# Single swaps in a nanobody against a viral coil containing protein

The target was a viral protein known as Coil containing protein.

Target sequence: MDNITATLRNWYPVQCTNKEMVIYGACYGDIHERFPDGEIIHTSGVKNRPLKEGDVIKTRNSKYLLGKKAD

Starting nanobody, numbered sequentially along the chain: QVQLVESGGGLVQAGGSLRLSCAASGSFLAILSTGWYRQAPGKQRELVAVIYANGRTKYADSVEGRSTISSDNAKNTVYLQLSSLKPEDTAVYYCNARVILSLSSERVGDYWGQGTQVTVSS

Here is the predicted structure of the unmutated complex.
Amino acid sequence: MDNITATLRNWYPVQCTNKEMVIYGACYGDIHERFPDGEIIHTSGVKNRPLKEGDVIKTRNSKYLLGKKAD
Amino acid sequence: QVQLVESGGGLVQAGGSLRLSCAASGSFLAILSTGWYRQAPGKQRELVAVIYANGRTKYADSVEGRSTISSDNAKNTVYLQLSSLKPEDTAVYYCNARVILSLSSERVGDYWGQGTQVTVSS
Repeated sequence: MDNITATLRNWYPVQCTNKEMVIYGACYGDIHERFPDGEIIHTSGVKNRPLKEGDVIKTRNSKYLLGKKAD
Repeated sequence: QVQLVESGGGLVQAGGSLRLSCAASGSFLAILSTGWYRQAPGKQRELVAVIYANGRTKYADSVEGRSTISSDNAKNTVYLQLSSLKPEDTAVYYCNARVILSLSSERVGDYWGQGTQVTVSS
């Protein structure tokens, strides 16, 4: 059903100056092999809502499974 | 593009203190982290301290307990306070910032300053 692009670990949300919210975190299991496991990335804009481990977020071109949130 | 300007380095006696500053300017959507690294002659560059956008900090073991990293988000400036300085702290200190430049790419932008010399005399 959902084709997860990758998992983000140690993630947290960041609000940009253009008022978009993105997720910053370590990327694992990228099915498109864009990033090696552990690469720190930021997403494109995501809906500004409460997020937790296990959530799936939809970005411009990808779906990310959220792993453990950064402390 | 992003520019980082370090200041606050210099010559100090052992046991003294310094505050290093890193001011970021330019075009960016967010600063994700700002870190301080140092490199002594003949050694590899090593992490000293980093502060993240969520306020978390991380310190190298060699400076934990005698350093404090902090940010002034209004000025896009990060400070590293070093105290109880030792000759072993002599190095060039570099500021590093990881930023979001554009949401058209998921790659993090990575920028370095030119470095500031810290020399601790015995």

All structures and binding changes below were computed, and none was measured.

1. The first mutant carried R98Y, in the binder's CDR3, where the arginine only grazed target Y24 and I40. In this model, the swap appeared to leave the nanobody worse at binding, so the starting design remained the running best. The mutant could not be placed reliably on the target, leaving no contacts to explain the loss.

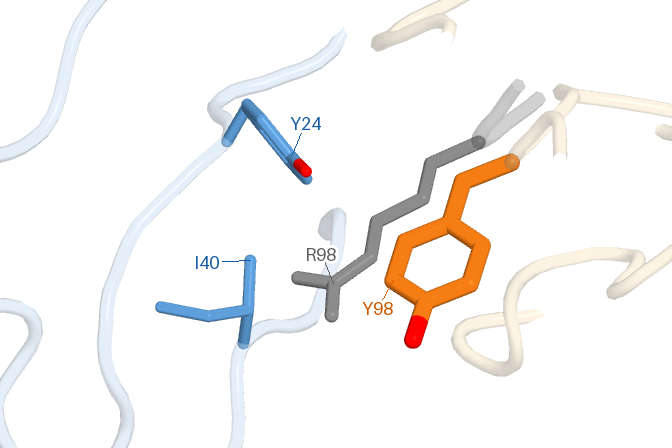
R98Y beside target Y24 and I40, with the old side chain in gray, the new one in orange and target residues in blue. The close-ups each come from a single predicted structure, whose polar contacts are dashed; some don't hold up in repeat predictions, and the text doesn't count them.

2. L29M altered a CDR1 leucine that lay against target C16 and N18 and shared a backbone hydrogen bond with T17. With the swap applied, binding was expected to stay about the same, and the running best stood. Methionine reproduced all these contacts, suggesting that either flexible, nonpolar side chain could serve.

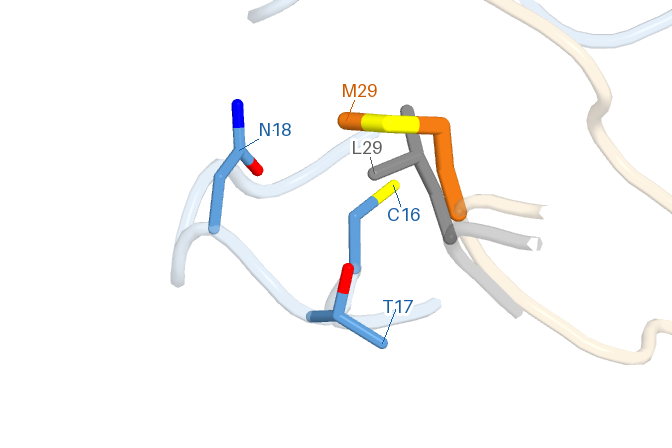
L29M with target C16, T17 and N18.

3. R98V replaced the arginine near target Y24 and I40 with a short, branched residue. For this mutant, the prediction was looser binding. Valine made no lasting contact. Binder I100 and L103 gained packing, but binder L29 and L32 lost their hydrogen bonds to target T17 and Y12, so the arginine may have helped position the loops.

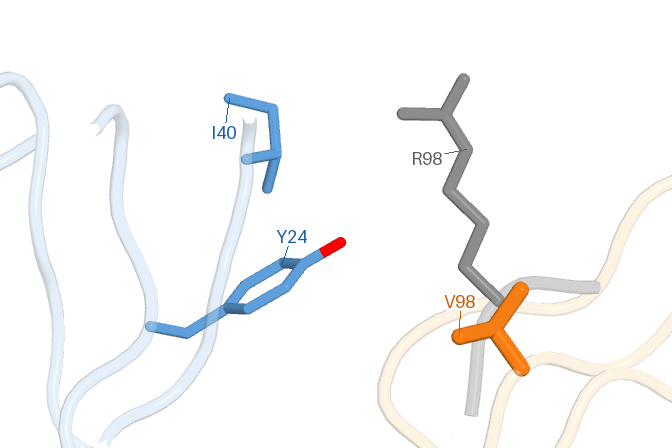
R98V with target Y24 and I40.

4. L103H changed a CDR3 leucine that rested on target E20 and V22. Compared with the running best, it was predicted to reduce affinity sharply. No dependable bound structure emerged, so a poor fit of the polar ring at this site was only a conjecture.

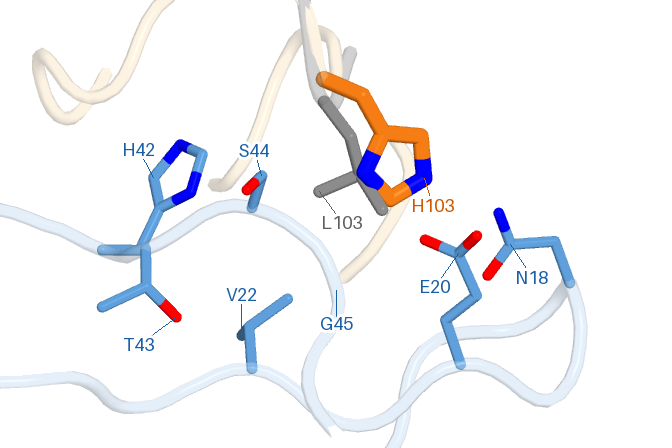
L103H amid target residues including E20, V22, H42 and G45.

5. S102I enlarged a CDR3 serine that only brushed target H42. The modelled binder appeared worse at holding the target. Isoleucine engaged H42 no better, and although binder A53 and I100 gained packing, binder L29 lost its contacts with target C16, T17 and N18. The extra bulk may have shifted the loops at CDR1's expense.

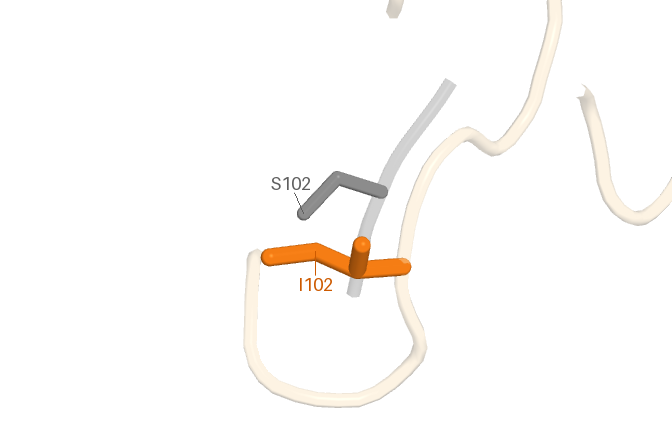
S102I, with no target residue near enough to be drawn.

6. I100F put an aromatic ring in place of a CDR3 isoleucine that leaned on target H42. Once the swap was made, binding was expected to weaken greatly. The complex could not be modelled with confidence; one possibility was that the ring needed more room than the site offered.

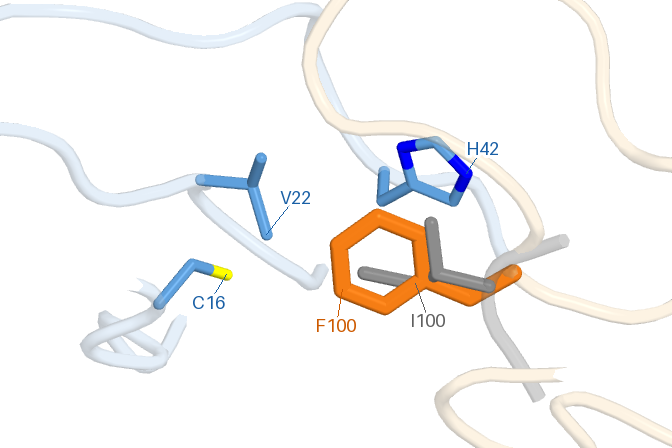
I100F with target C16, V22 and H42.

7. A53P changed a CDR2 alanine that touched target Y12 and hydrogen-bonded to it through the backbone. Here the prediction was a looser hold on the target. Proline kept the packing but lost the bond, plausibly because it has no backbone amide hydrogen. Binder L29 also let go of target C16, T17 and N18, and new packing elsewhere apparently did not compensate.

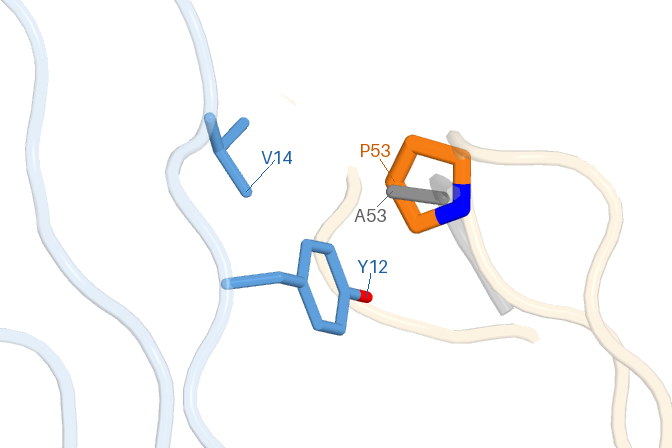
A53P with target Y12 and V14.

8. E106L replaced a CDR3 glutamate that formed a salt bridge with target R34, a hydrogen bond with Y64 and a backbone bond with H42, while nestling among F35, H42, T43 and Y64. The swap was predicted to lower affinity relative to the running best. Leucine kept the backbone bond and some packing but lost the links to R34 and Y64, which probably depended on the carboxylate. A new salt bridge from binder R107 to target E39 seemed insufficient to replace them.

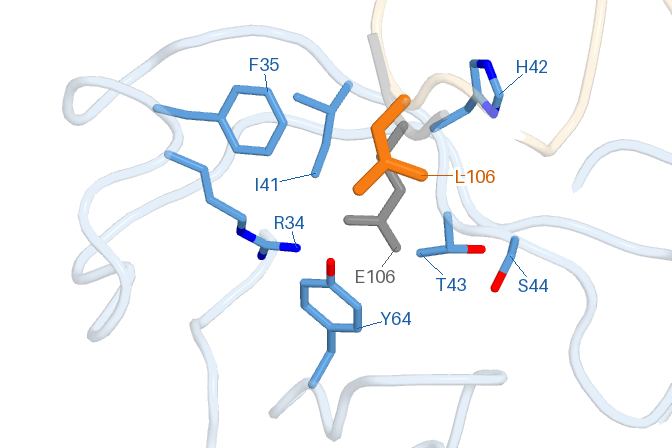
E106L amid target residues including R34, F35, H42 and Y64.

9. A30L lengthened a CDR1 alanine that lay just within reach of target V14 and C16. In the model, binding appeared no better or worse, and the swap was not kept. Leucine settled against V14 and CDR3 gained contacts, but binder L29 and L32 lost hydrogen bonds. The gains and losses may have cancelled.

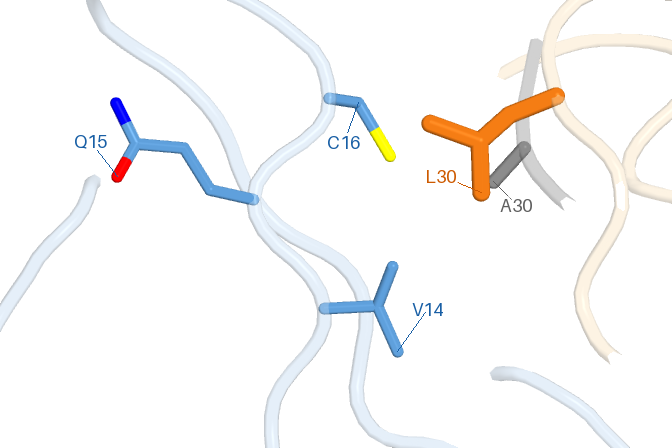
A30L with target V14, Q15 and C16.

10. R98S exchanged the arginine skirting target Y24 and I40 for a small polar residue. With this swap, binding was expected to weaken. Serine found no stable partner, and binder L29 lost its contacts while A53 and I100 gained others. Aromatic, branched and polar replacements had all fallen short, suggesting that arginine's length or charge mattered more than its faint contacts implied.

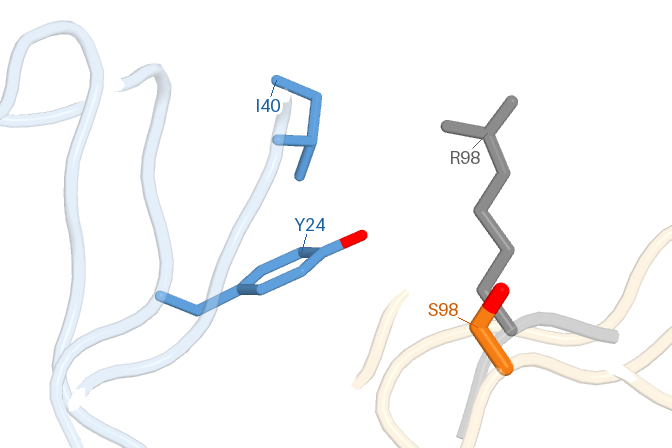
R98S with target Y24 and I40.

11. N54D gave a negative charge to a CDR2 position where asparagine sat against target Y12. The prediction was tighter binding, and this mutant became the running best. Aspartate made the same contact, so the contacts did not explain the gain. Because the two side chains are nearly identical in shape, an electrostatic effect was plausible.

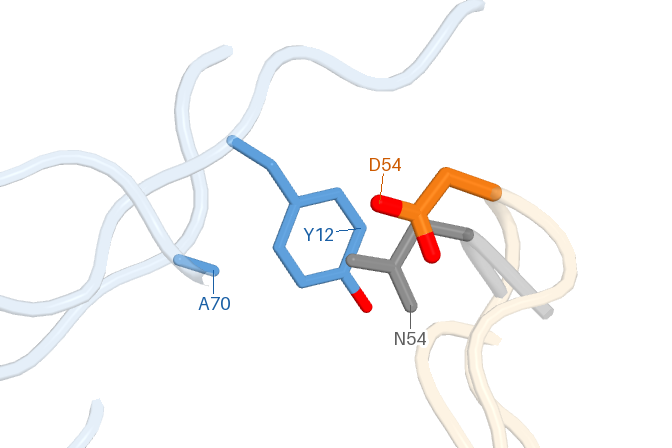
N54D with target Y12 and A70.

12. E106V, made on the N54D background, removed the glutamate that linked the binder to target R34, H42 and Y64. Against the running best, it was predicted to cut affinity severely. No trustworthy complex was obtained, but a short, uncharged valine would be unable to replace the carboxylate's bonds.

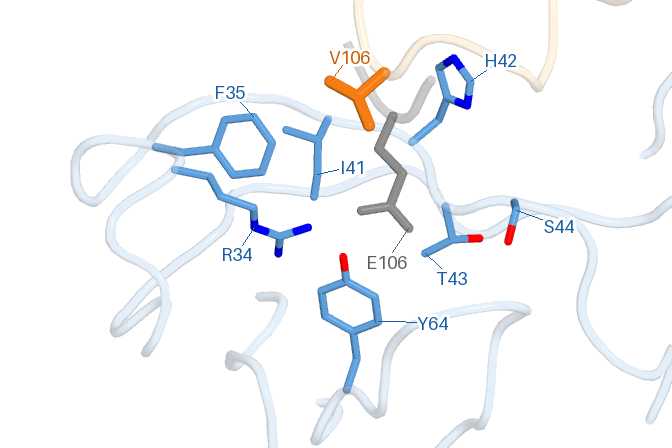
E106V amid target residues including R34, H42, T43 and Y64.

13. I100V trimmed one carbon from the binder isoleucine that rested on target H42. In this model, the nanobody appeared better at binding, and the swap joined N54D in the running best. Valine kept H42 and added target C16, while binder L32 also reached H42; binder L29 and L103 each gave up some packing. Together with I100F, this suggested a tight site suited to a compact nonpolar residue.

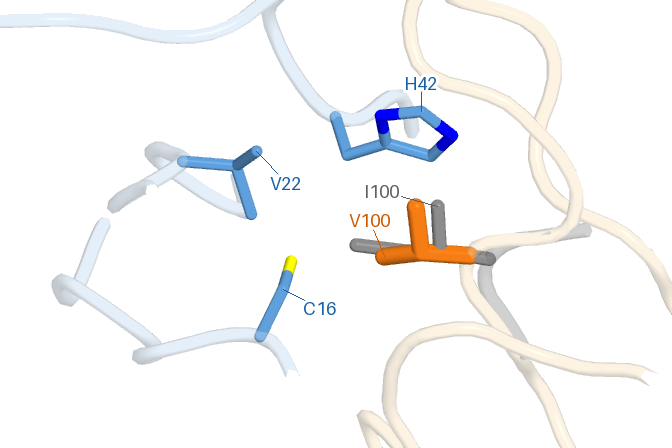
I100V with target C16, V22 and H42.

14. E106Y replaced the glutamate paired with target R34 and Y64, which by now also hydrogen-bonded to the backbone of target S44. When the swap was applied, binding was expected to weaken greatly. Tyrosine retained F35 packing and the H42 backbone bond and found a hydrogen bond to target S62, but lost the other contacts. As with leucine and valine, the missing carboxylate was the likely cause.

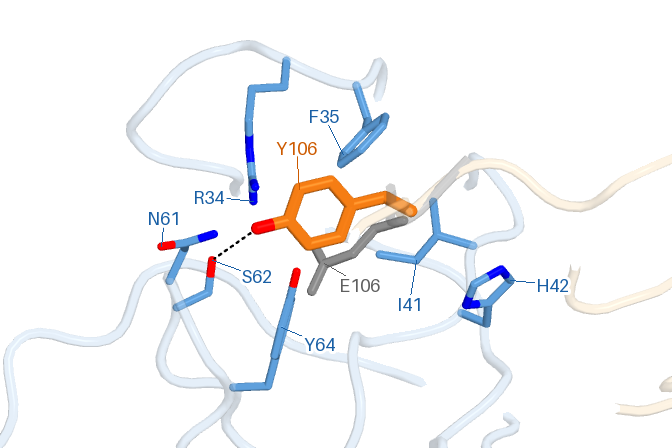
E106Y amid target residues including R34, F35, S62 and Y64.

15. L103Q changed the binder leucine that now lay on target E20 and bonded through its backbone to target R60. The computed result was looser binding. Glutamine hydrogen-bonded to E20 and made a backbone bond with target G45, but the R60 bond disappeared and binder E106 lost its packing against target F35. Considered with L103H, this pointed to a preference for a nonpolar side chain, even over new hydrogen bonds.

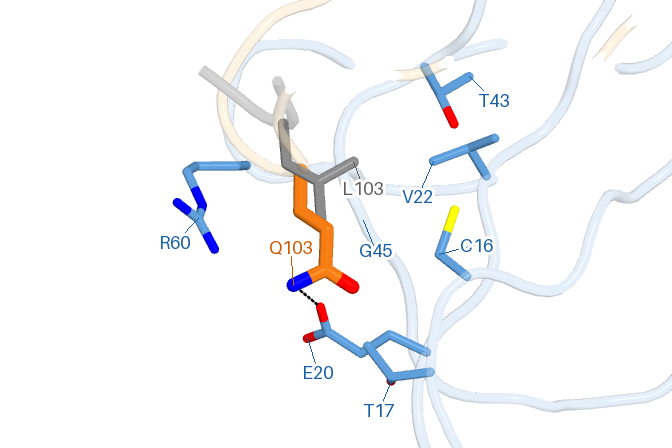
L103Q amid target residues including E20, V22, G45 and R60.

16. L101Q altered a CDR3 leucine with no persistent target contact. It was predicted to roughly preserve affinity, and the running best was unchanged. Glutamine merely skimmed target H42, against which binder V108 now packed. The position seemed peripheral enough to accept either residue.

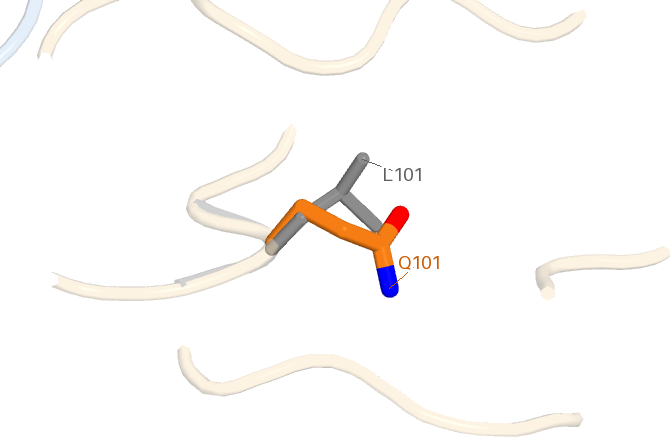
L101Q, with no target residue near enough to be drawn.

17. S33E put a longer, acidic side chain in place of a CDR1 serine that scarcely reached target Y24. The modelled nanobody appeared better at binding, and the swap was kept. Glutamate packed against Y24 and hydrogen-bonded to it. Binder R98 gained hydrogen bonds to Y24 and the backbone of target I40, and binder V108 met target H42. The glutamate probably supplied the reach that serine lacked, and may also have helped orient the arginine.

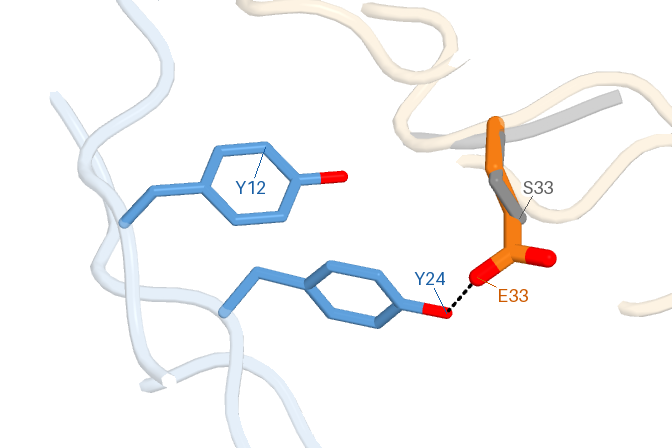
S33E with target Y12 and Y24.

The best design overall carried S33E+N54D+I100V. It was predicted to bind far better than the starting nanobody, and its interface was modelled with confidence.

Final sequence: QVQLVESGGGLVQAGGSLRLSCAASGSFLAILETGWYRQAPGKQRELVAVIYADGRTKYADSVEGRSTISSDNAKNTVYLQLSSLKPEDTAVYYCNARVVLSLSSERVGDYWGQGTQVTVSS

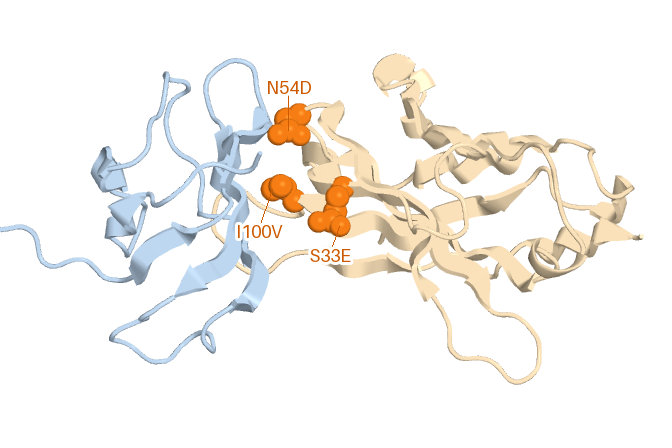
The final complex, with the target in pale blue, the binder in pale orange and side chains that differ from the start as orange spheres.

The predictions favored a binder whose CDR3 lay along the target strand around H42, with binder S105 and R107 bonding to that histidine through their backbones and V108 packing beside it. Within this loop they favored glutamate at 106 for target R34 and Y64, compact valine at 100 for target C16, V22 and H42, leucine at 103 beside target E20, and arginine at 98 for target Y24 and I40. In the other loops, they favored glutamate at binder position 33 to reach target Y24 and aspartate at 54 against target Y12, with binder L32 engaging both tyrosines.

Binder positions 29, 30 and 101 tolerated the swaps tried without predicted benefit. The predictions argued against removing the charged side chains at 98 and 106, and against an aromatic ring at 100, polar residues at 103, isoleucine at 102 and proline at 53.